# Fitting a minibinder to a Cytophagales cyclic nucleotide-binding protein

The site on this Cytophagales cyclic nucleotide-binding protein is mostly helical and mixes methionines and aromatic rings with charged side chains. The chemical problem is to cover the greasy surface without stranding polar groups away from water or a partner.

Target: MFNIFKKTYNHEERTLFDFMRRGILFSKLTDDELSKFTPHLHLRHYTKGEVIFFRDDPSQALYLISRGIVTLNIDIEDKFEDLVHLKATDTFGDNAILEGTNRPYNAVCFSDHADVYVIPQAVIHNIFEENNKIKAKMMTSMAEIYDRFTGHLFRAYKESFGFFDLGRAFMPF

Starting binder: NELLEEFERKFQEFFDLLKSYDVDEEEFKKAFKRHMRHAAQAADNPEFLKRMIDKLEKMIKVLKS

Folding the sequences together gives this model.
Amino acid sequence: MFNIFKKTYNHEERTLFDFMRRGILFSKLTDDELSKFTPHLHLRHYTKGEVIFFRDDPSQALYLISRGIVTLNIDIEDKFEDLVHLKATDTFGDNAILEGTNRPYNAVCFSDHADVYVIPQAVIHNIFEENNKIKAKMMTSMAEIYDRFTGHLFRAYKESFGFFDLGRAFMPF
Amino acid sequence: NELLEEFERKFQEFFDLLKSYDVDEEEFKKAFKRHMRHAAQAADNPEFLKRMIDKLEKMIKVLKS
């Protein structure tokens, strides 16, 4: 006897789950595991140049881009340096999963419009408390995200300075 | 390098915790190699390597909570 207690999902739910799994952070989660998050996705709308958060702000929410482009940047030597342009399926603000962190970068709407899902830190922590497998899967994905972000920082510094000085870029990090 | 050895120890602790939750060990071993490469690239910048270690410590805290 298999799947007699398995939940079923409609087309809209399955479409959202498939969308979420295309990004690194949610890529390892099943439909049942993703269903824990989807009731808590709060959609926000941004316009070009609008700041989503500033570097050093308290990290209290995770973001998932539904549409548009968000730029992550940092101040290096009195200039804003672009680290990465993020698009639909990408997450940012992932350090909100960790306790007691501040934003390591600015996040700014680059496209004319962006639609972004917002997931409060408290929601993430409550889900983790009840679901150790979700926690383990997402923390594995977090390790990959941080490795990719580190690669972006190395590239940005090499292009901007020709010297390796990551300490100044990472002071609020 | 003392900080690089500390990073390796913290990543091993993180990995061991993930194994206790029965996650894909083979995929994690690939991630470990990539992380050690980046940590080695940062070996001459102790402040950056300390921040990488701090991030691992916070990730470990999440897994233990």

The binder has three helices and 65 residues. Substitutions always refer to the binder, while residues numbered above 65 belong to the target, as does K28. All structures and effects here come from computation, with nothing measured by experiment. Each step is compared with the baseline, the best design up to that point.

## 1. R51K + L63H

Predicted binding is much weaker, and the model cannot place the variant reliably. In the baseline, R51 lies against M171 and F173 and hydrogen-bonds to the M171 backbone, while L63 touches M139. Lysine's shorter reach or histidine's polarity could be responsible.

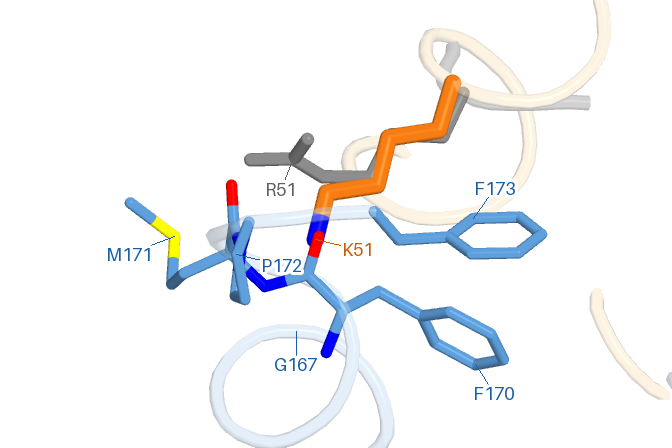
R51K laid onto the baseline pose near target F170, M171 and F173, with the old side chain gray, the new one orange and target residues blue. Only one of the repeated predictions is pictured each time, with dashes for its possible hydrogen bonds; the text follows the consensus of the predictions, so the two can differ.

## 2. E27R + E47L

This pair is predicted to impair binding. E27 has a salt bridge to target K28 but sits near the like charge of E144. Arginine reverses this, pairing with E144 and hydrogen-bonding to S141 while lying against K28. L47 adds contact with G167. The new contacts look reasonable and do not clearly explain the loss.

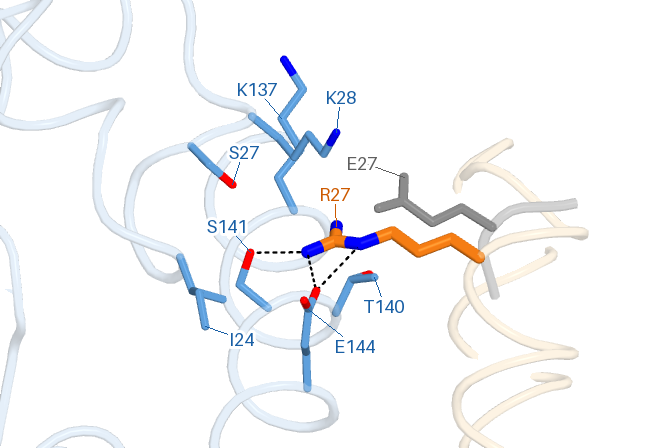
E27R among target K28, T140, S141 and E144.

## 3. F14V + A42G

The predicted effect is strongly negative, with no dependable binding geometry. F14 in helix 1 covers M139 and A143, which valine may be too short to do. A42 only grazes F154, but glycine could destabilize helix 2.

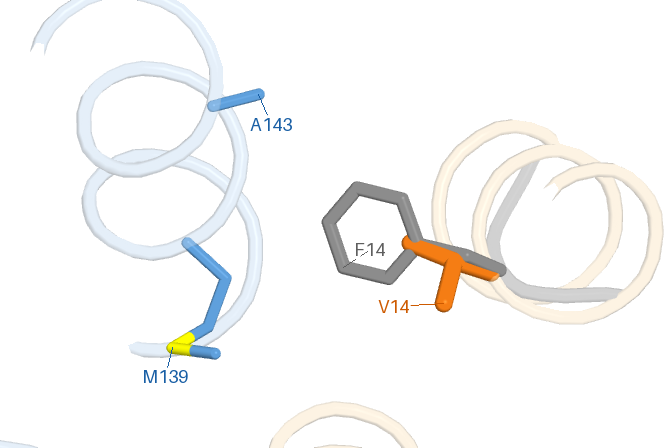
F14V beside target M139 and A143.

## 4. E27Y + S65D

Predicted binding is essentially unchanged, so the baseline stays. Y27 trades the salt bridge with target K28 for contact with T140 and a hydrogen bond to E144. At the C-terminus, D65 loses serine's backbone hydrogen bond to K135. Either these interactions matter little or the changes cancel.

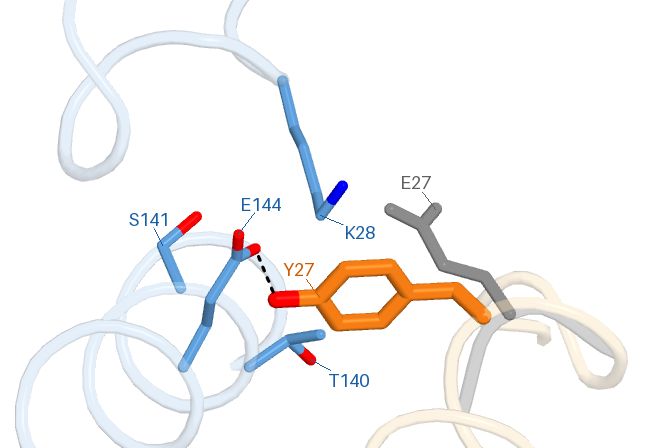
E27Y near target K28, T140 and E144.

## 5. F48E + R51K + M59N

By the model, this variant is far less likely to bind, and its placement is uncertain. In helix 3 of the baseline, F48 meets T150, F154 and F170, and M59 nestles among L98, M139, M142, A143 and Y146. Burying a carboxylate and an amide in these largely nonpolar patches is probably costly, though R51K may contribute too.

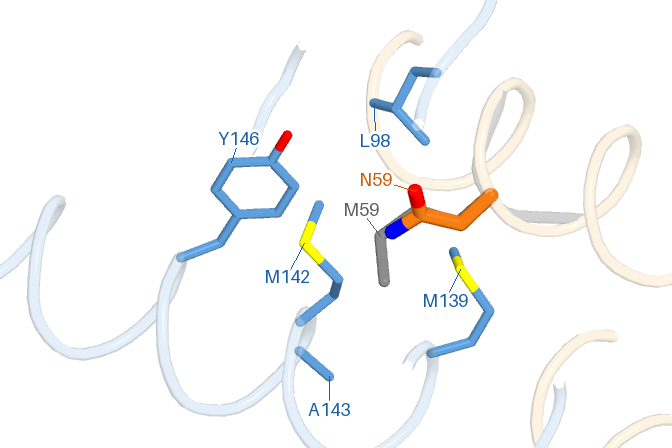
M59N laid onto the baseline pose among target L98, M139, M142, A143 and Y146.

## 6. H35N + Q41F + L63Y

Predicted binding weakens sharply, and no trustworthy complex emerges. Baseline H35 in helix 2 hydrogen-bonds to the A143 backbone and rests against D147, Q41 touches F154, and L63 touches M139. Asparagine may fall short or the new rings may crowd the interface, but their effects cannot be separated.

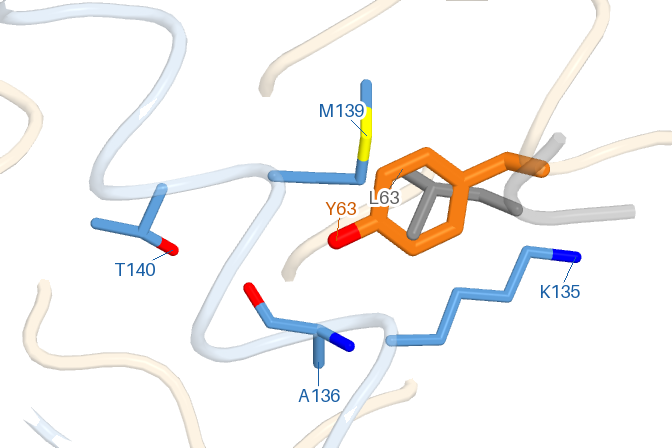
L63Y near target K135, A136 and M139.

## 7. H38Y + F48V

The predicted effect is large and negative. Y38 still reaches T150 and F154 but gives up histidine's hydrogen bond to D147, although H35 gains one. V48 touches L166 and F170 while losing T150 and F154. The lost polar contact and the thinner coverage of F154 are both plausible causes.

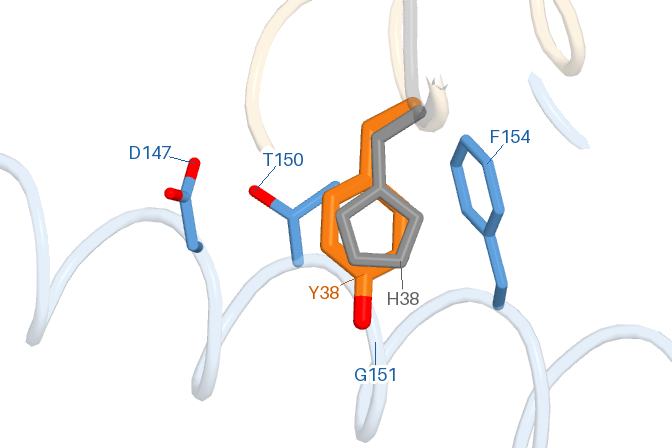
H38Y beside target D147, T150, G151 and F154.

## 8. L18G + F48Q

These substitutions are predicted to impair binding severely, leaving the binder without a well-defined position. Glycine removes the helix 1 side chain that covers A136 and T140. Glutamine puts a polar group where F48 meets the rings of F154 and F170. Both probably sacrifice hydrophobic burial.

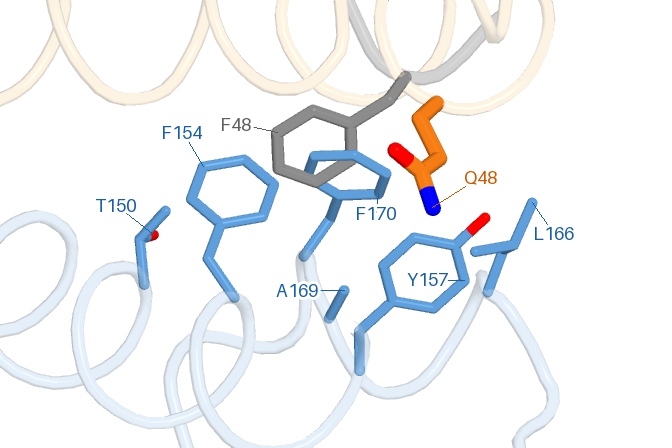
F48Q near target T150, F154, L166 and F170.

## 9. E27D + N45T

The predicted effect is neutral, and neither substitution is kept. Aspartate preserves the salt bridge to target K28 despite its shorter side chain. In the loop before helix 3, T45 turns a glancing contact with L166 into a firmer one, with no evident benefit.

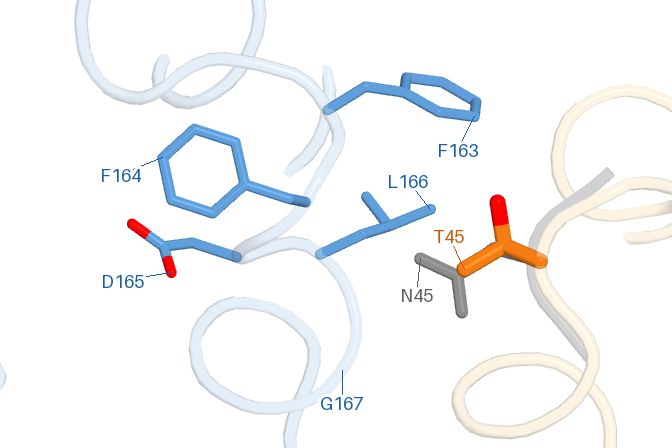
N45T near target D165, L166 and G167.

## 10. N45H + F48I

Predicted binding is stronger, and this pair enters the baseline. Where N45 only brushes L166 and G167, histidine lies against F154, Y157 and L166. I48 keeps F154 and F170 and exchanges T150 for L166. Together they seem to cover this aromatic patch better. Position 48 evidently need not be aromatic, and isoleucine retains the F154 contact that valine loses.

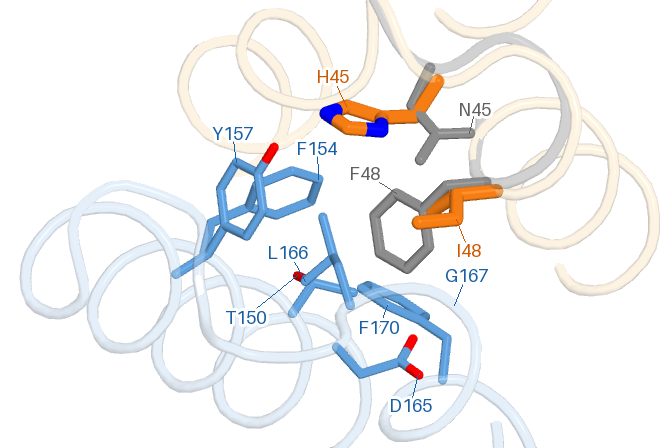
N45H + F48I against target F154, Y157, L166 and F170.

## 11. Q41S + I48L + K61R

The model makes this variant much less likely to bind. L48 holds F154 but loses L166 and F170, and R51 loses a hydrogen bond to the F170 backbone. S41 still touches F154, while R61 has no lasting target contact. Leucine and isoleucine are isomers, so side-chain shape at 48 may matter, although it does not change alone.

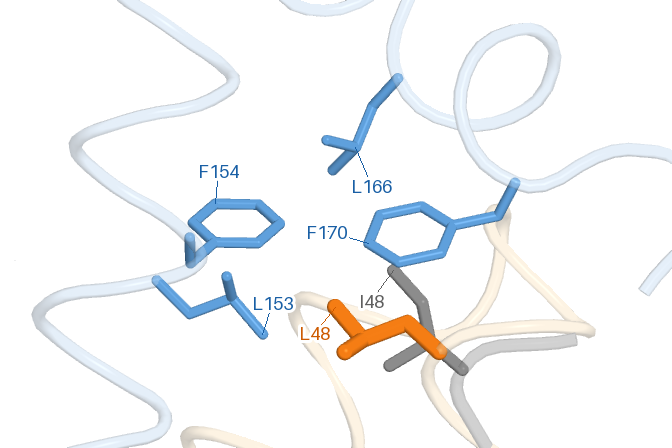
I48L near target F154, L166 and F170.

## 12. F14L + A42F + M52R

Binding is predicted to be far weaker. L14 loses M139 and scarcely reaches A143, while F42 adds contact with T150. R52 forms a salt bridge to D147, but R34 loses its own, and H35 loses its bond to the A143 backbone. The new arginine may simply displace an existing partner, and this is another loss involving a smaller residue at 14.

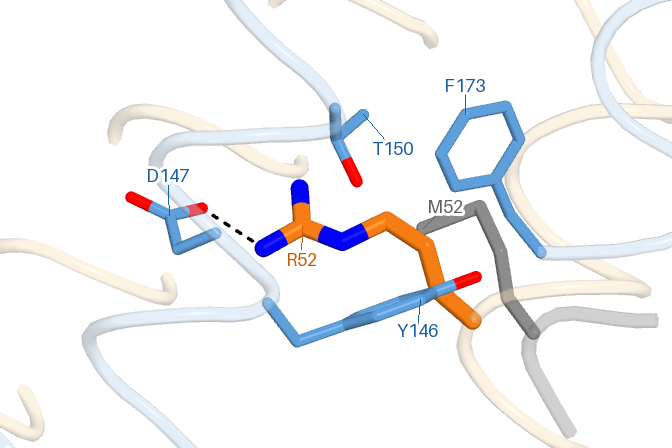
M52R near target D147, T150 and F173.

## 13. H35Y + H38S

The predicted effect is heavily negative. Y35 lies against Y146 and D147 but lacks the hydrogen bond to the A143 backbone. S38 still bonds to D147, yet loses histidine's additional bond to that residue's backbone and its contact with G151. These histidines probably suit the site by combining hydrogen bonding with a compact ring.

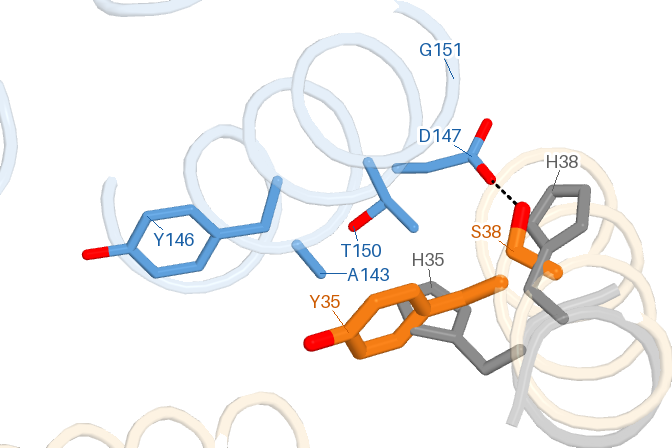
H35Y + H38S around target A143, Y146, D147 and G151.

## 14. E47N + D54S + K58F

This combination is predicted to improve binding and is carried forward. K58 touches L98 and T101, whereas F58 spreads over N95, L98 and Y146, a good setting for a ring. N47 gains contact with G167, and S54, like the aspartate before it, has no stable target contact. R51 gains a hydrogen bond to T150, while H35 loses its bond to A143. The phenylalanine is an appealing explanation, but removing two acidic residues could also help.

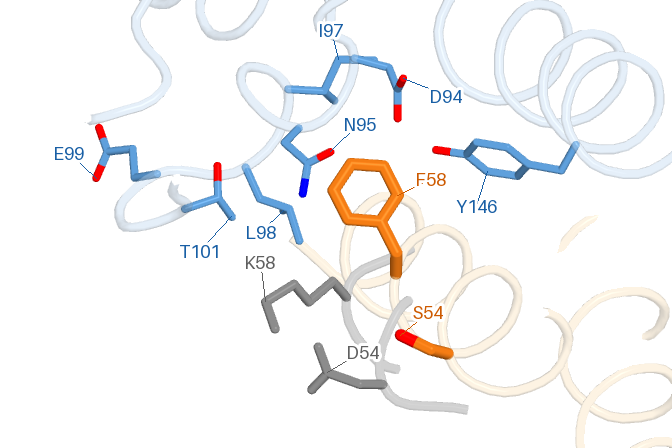
K58F + D54S, with target N95, L98, T101 and Y146.

## 15. Y21I + H45N

Predicted binding drops steeply. I21 in helix 1 keeps A136 but loses tyrosine's contact with N132. Returning position 45 to asparagine exchanges F154 and Y157 for F163, and E27 loses its salt bridge to target K28. The rings being replaced lie at opposite ends of the interface, and either may help seat the binder.

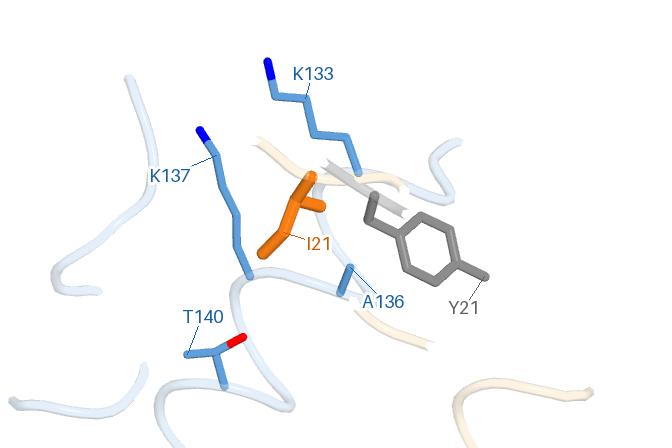
Y21I, with the baseline binder laid onto the new pose, near target K133, A136 and T140.

## 16. M52A + K61F

This variant is much less likely to bind by the model, which finds no convincing arrangement. Baseline M52 touches T150, and K61 touches L98. Alanine could leave a cavity, or phenylalanine could crowd the region beside F58, but these modest contacts do not settle the cause.

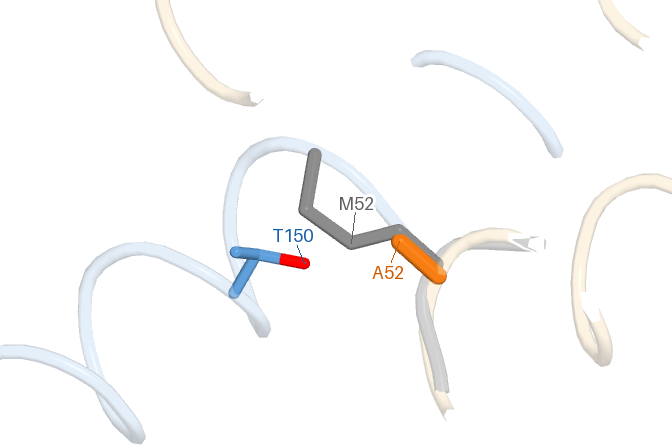
M52A laid onto the baseline pose beside target T150.

## 17. R51K + F58I + K61T

A large impairment of binding is predicted. K51 bonds to the G167 backbone and touches F170, but gives up arginine's hydrogen bond to T150 and its contacts with L153, M171 and F173. I58 retains only L98, and T61 loses that residue. Reduced coverage along helix 3 is the likely cause. Every variant containing R51K fares badly, though always with other substitutions present.

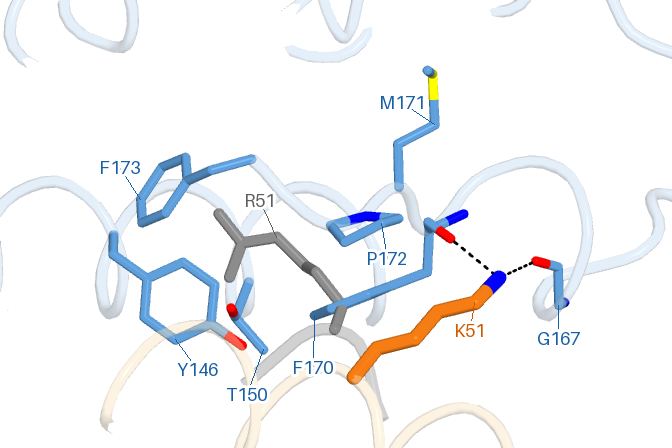
R51K near target T150, G167, F170, M171 and F173.

## 18. A31L + M59L

The predicted effect is positive, and both substitutions are kept. A31 in helix 2 has no persistent target contact, while leucine reaches A143 and E144. L59 keeps M142, A143 and Y146 but loses M139. H35 regains its bond to the A143 backbone, and H38 settles against T150 and F154. Filling space around A143 may seat helix 2 better, though neither leucine is tested alone.

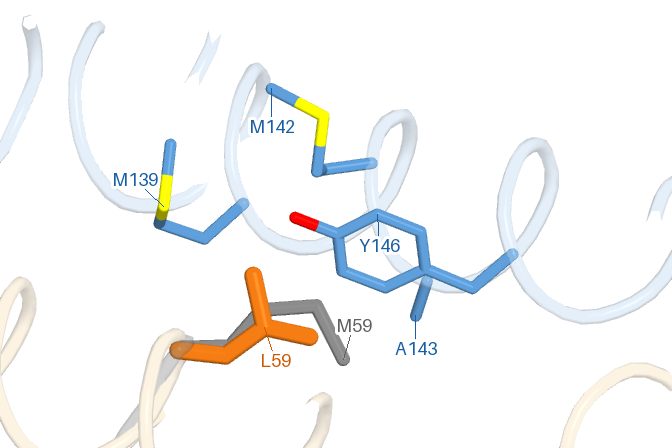
M59L among target M139, M142, A143 and Y146.

## What this target wants

The best design comes from step 18, and its predicted binding is much stronger than the starting binder's, with a confidently modelled interface. It carries A31L + N45H + E47N + F48I + D54S + K58F + M59L.

Final binder: NELLEEFERKFQEFFDLLKSYDVDEEEFKKLFKRHMRHAAQAADHPNILKRMISKLEFLIKVLKS

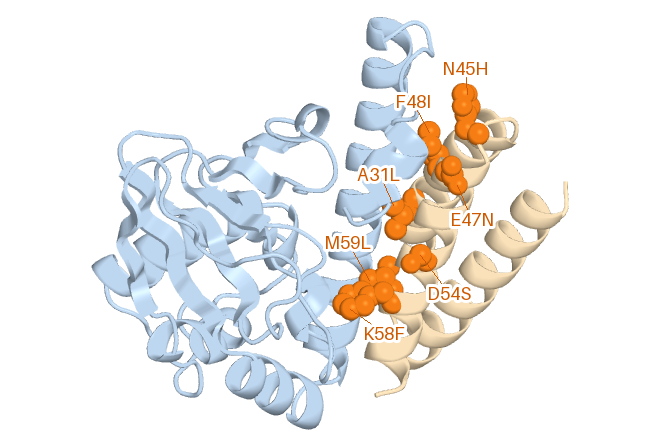
The final complex, with the target pale blue, the binder pale orange and side chains that differ from the start as orange spheres.

The predictions favor broad hydrophobic coverage. F14, L31, L59, V62 and L63 surround the target stretch from M139 to A143, L18 and Y21 cover A136, and the ring of F58 lies over L98. At the other end, they favor isoleucine at 48 against F154 and histidine at 45 against Y157.

Polar residues appear most useful when they both bond and fill space: H35 at the A143 backbone, H38 at D147 alongside the R34 salt bridge, and R51 at T150. Position 27 tolerates aspartate or tyrosine in the pairs tried, and 65 tolerates aspartate.

The predictions argue against shrinking 14, 18, 21 or 52, putting polar groups at 48 or 59, and replacing H35, H38, R51 or L63. Even similar-looking swaps such as I48L deserve caution, and a new salt bridge is no guarantee of a gain. Because every step combines substitutions, these preferences for individual positions remain inferences.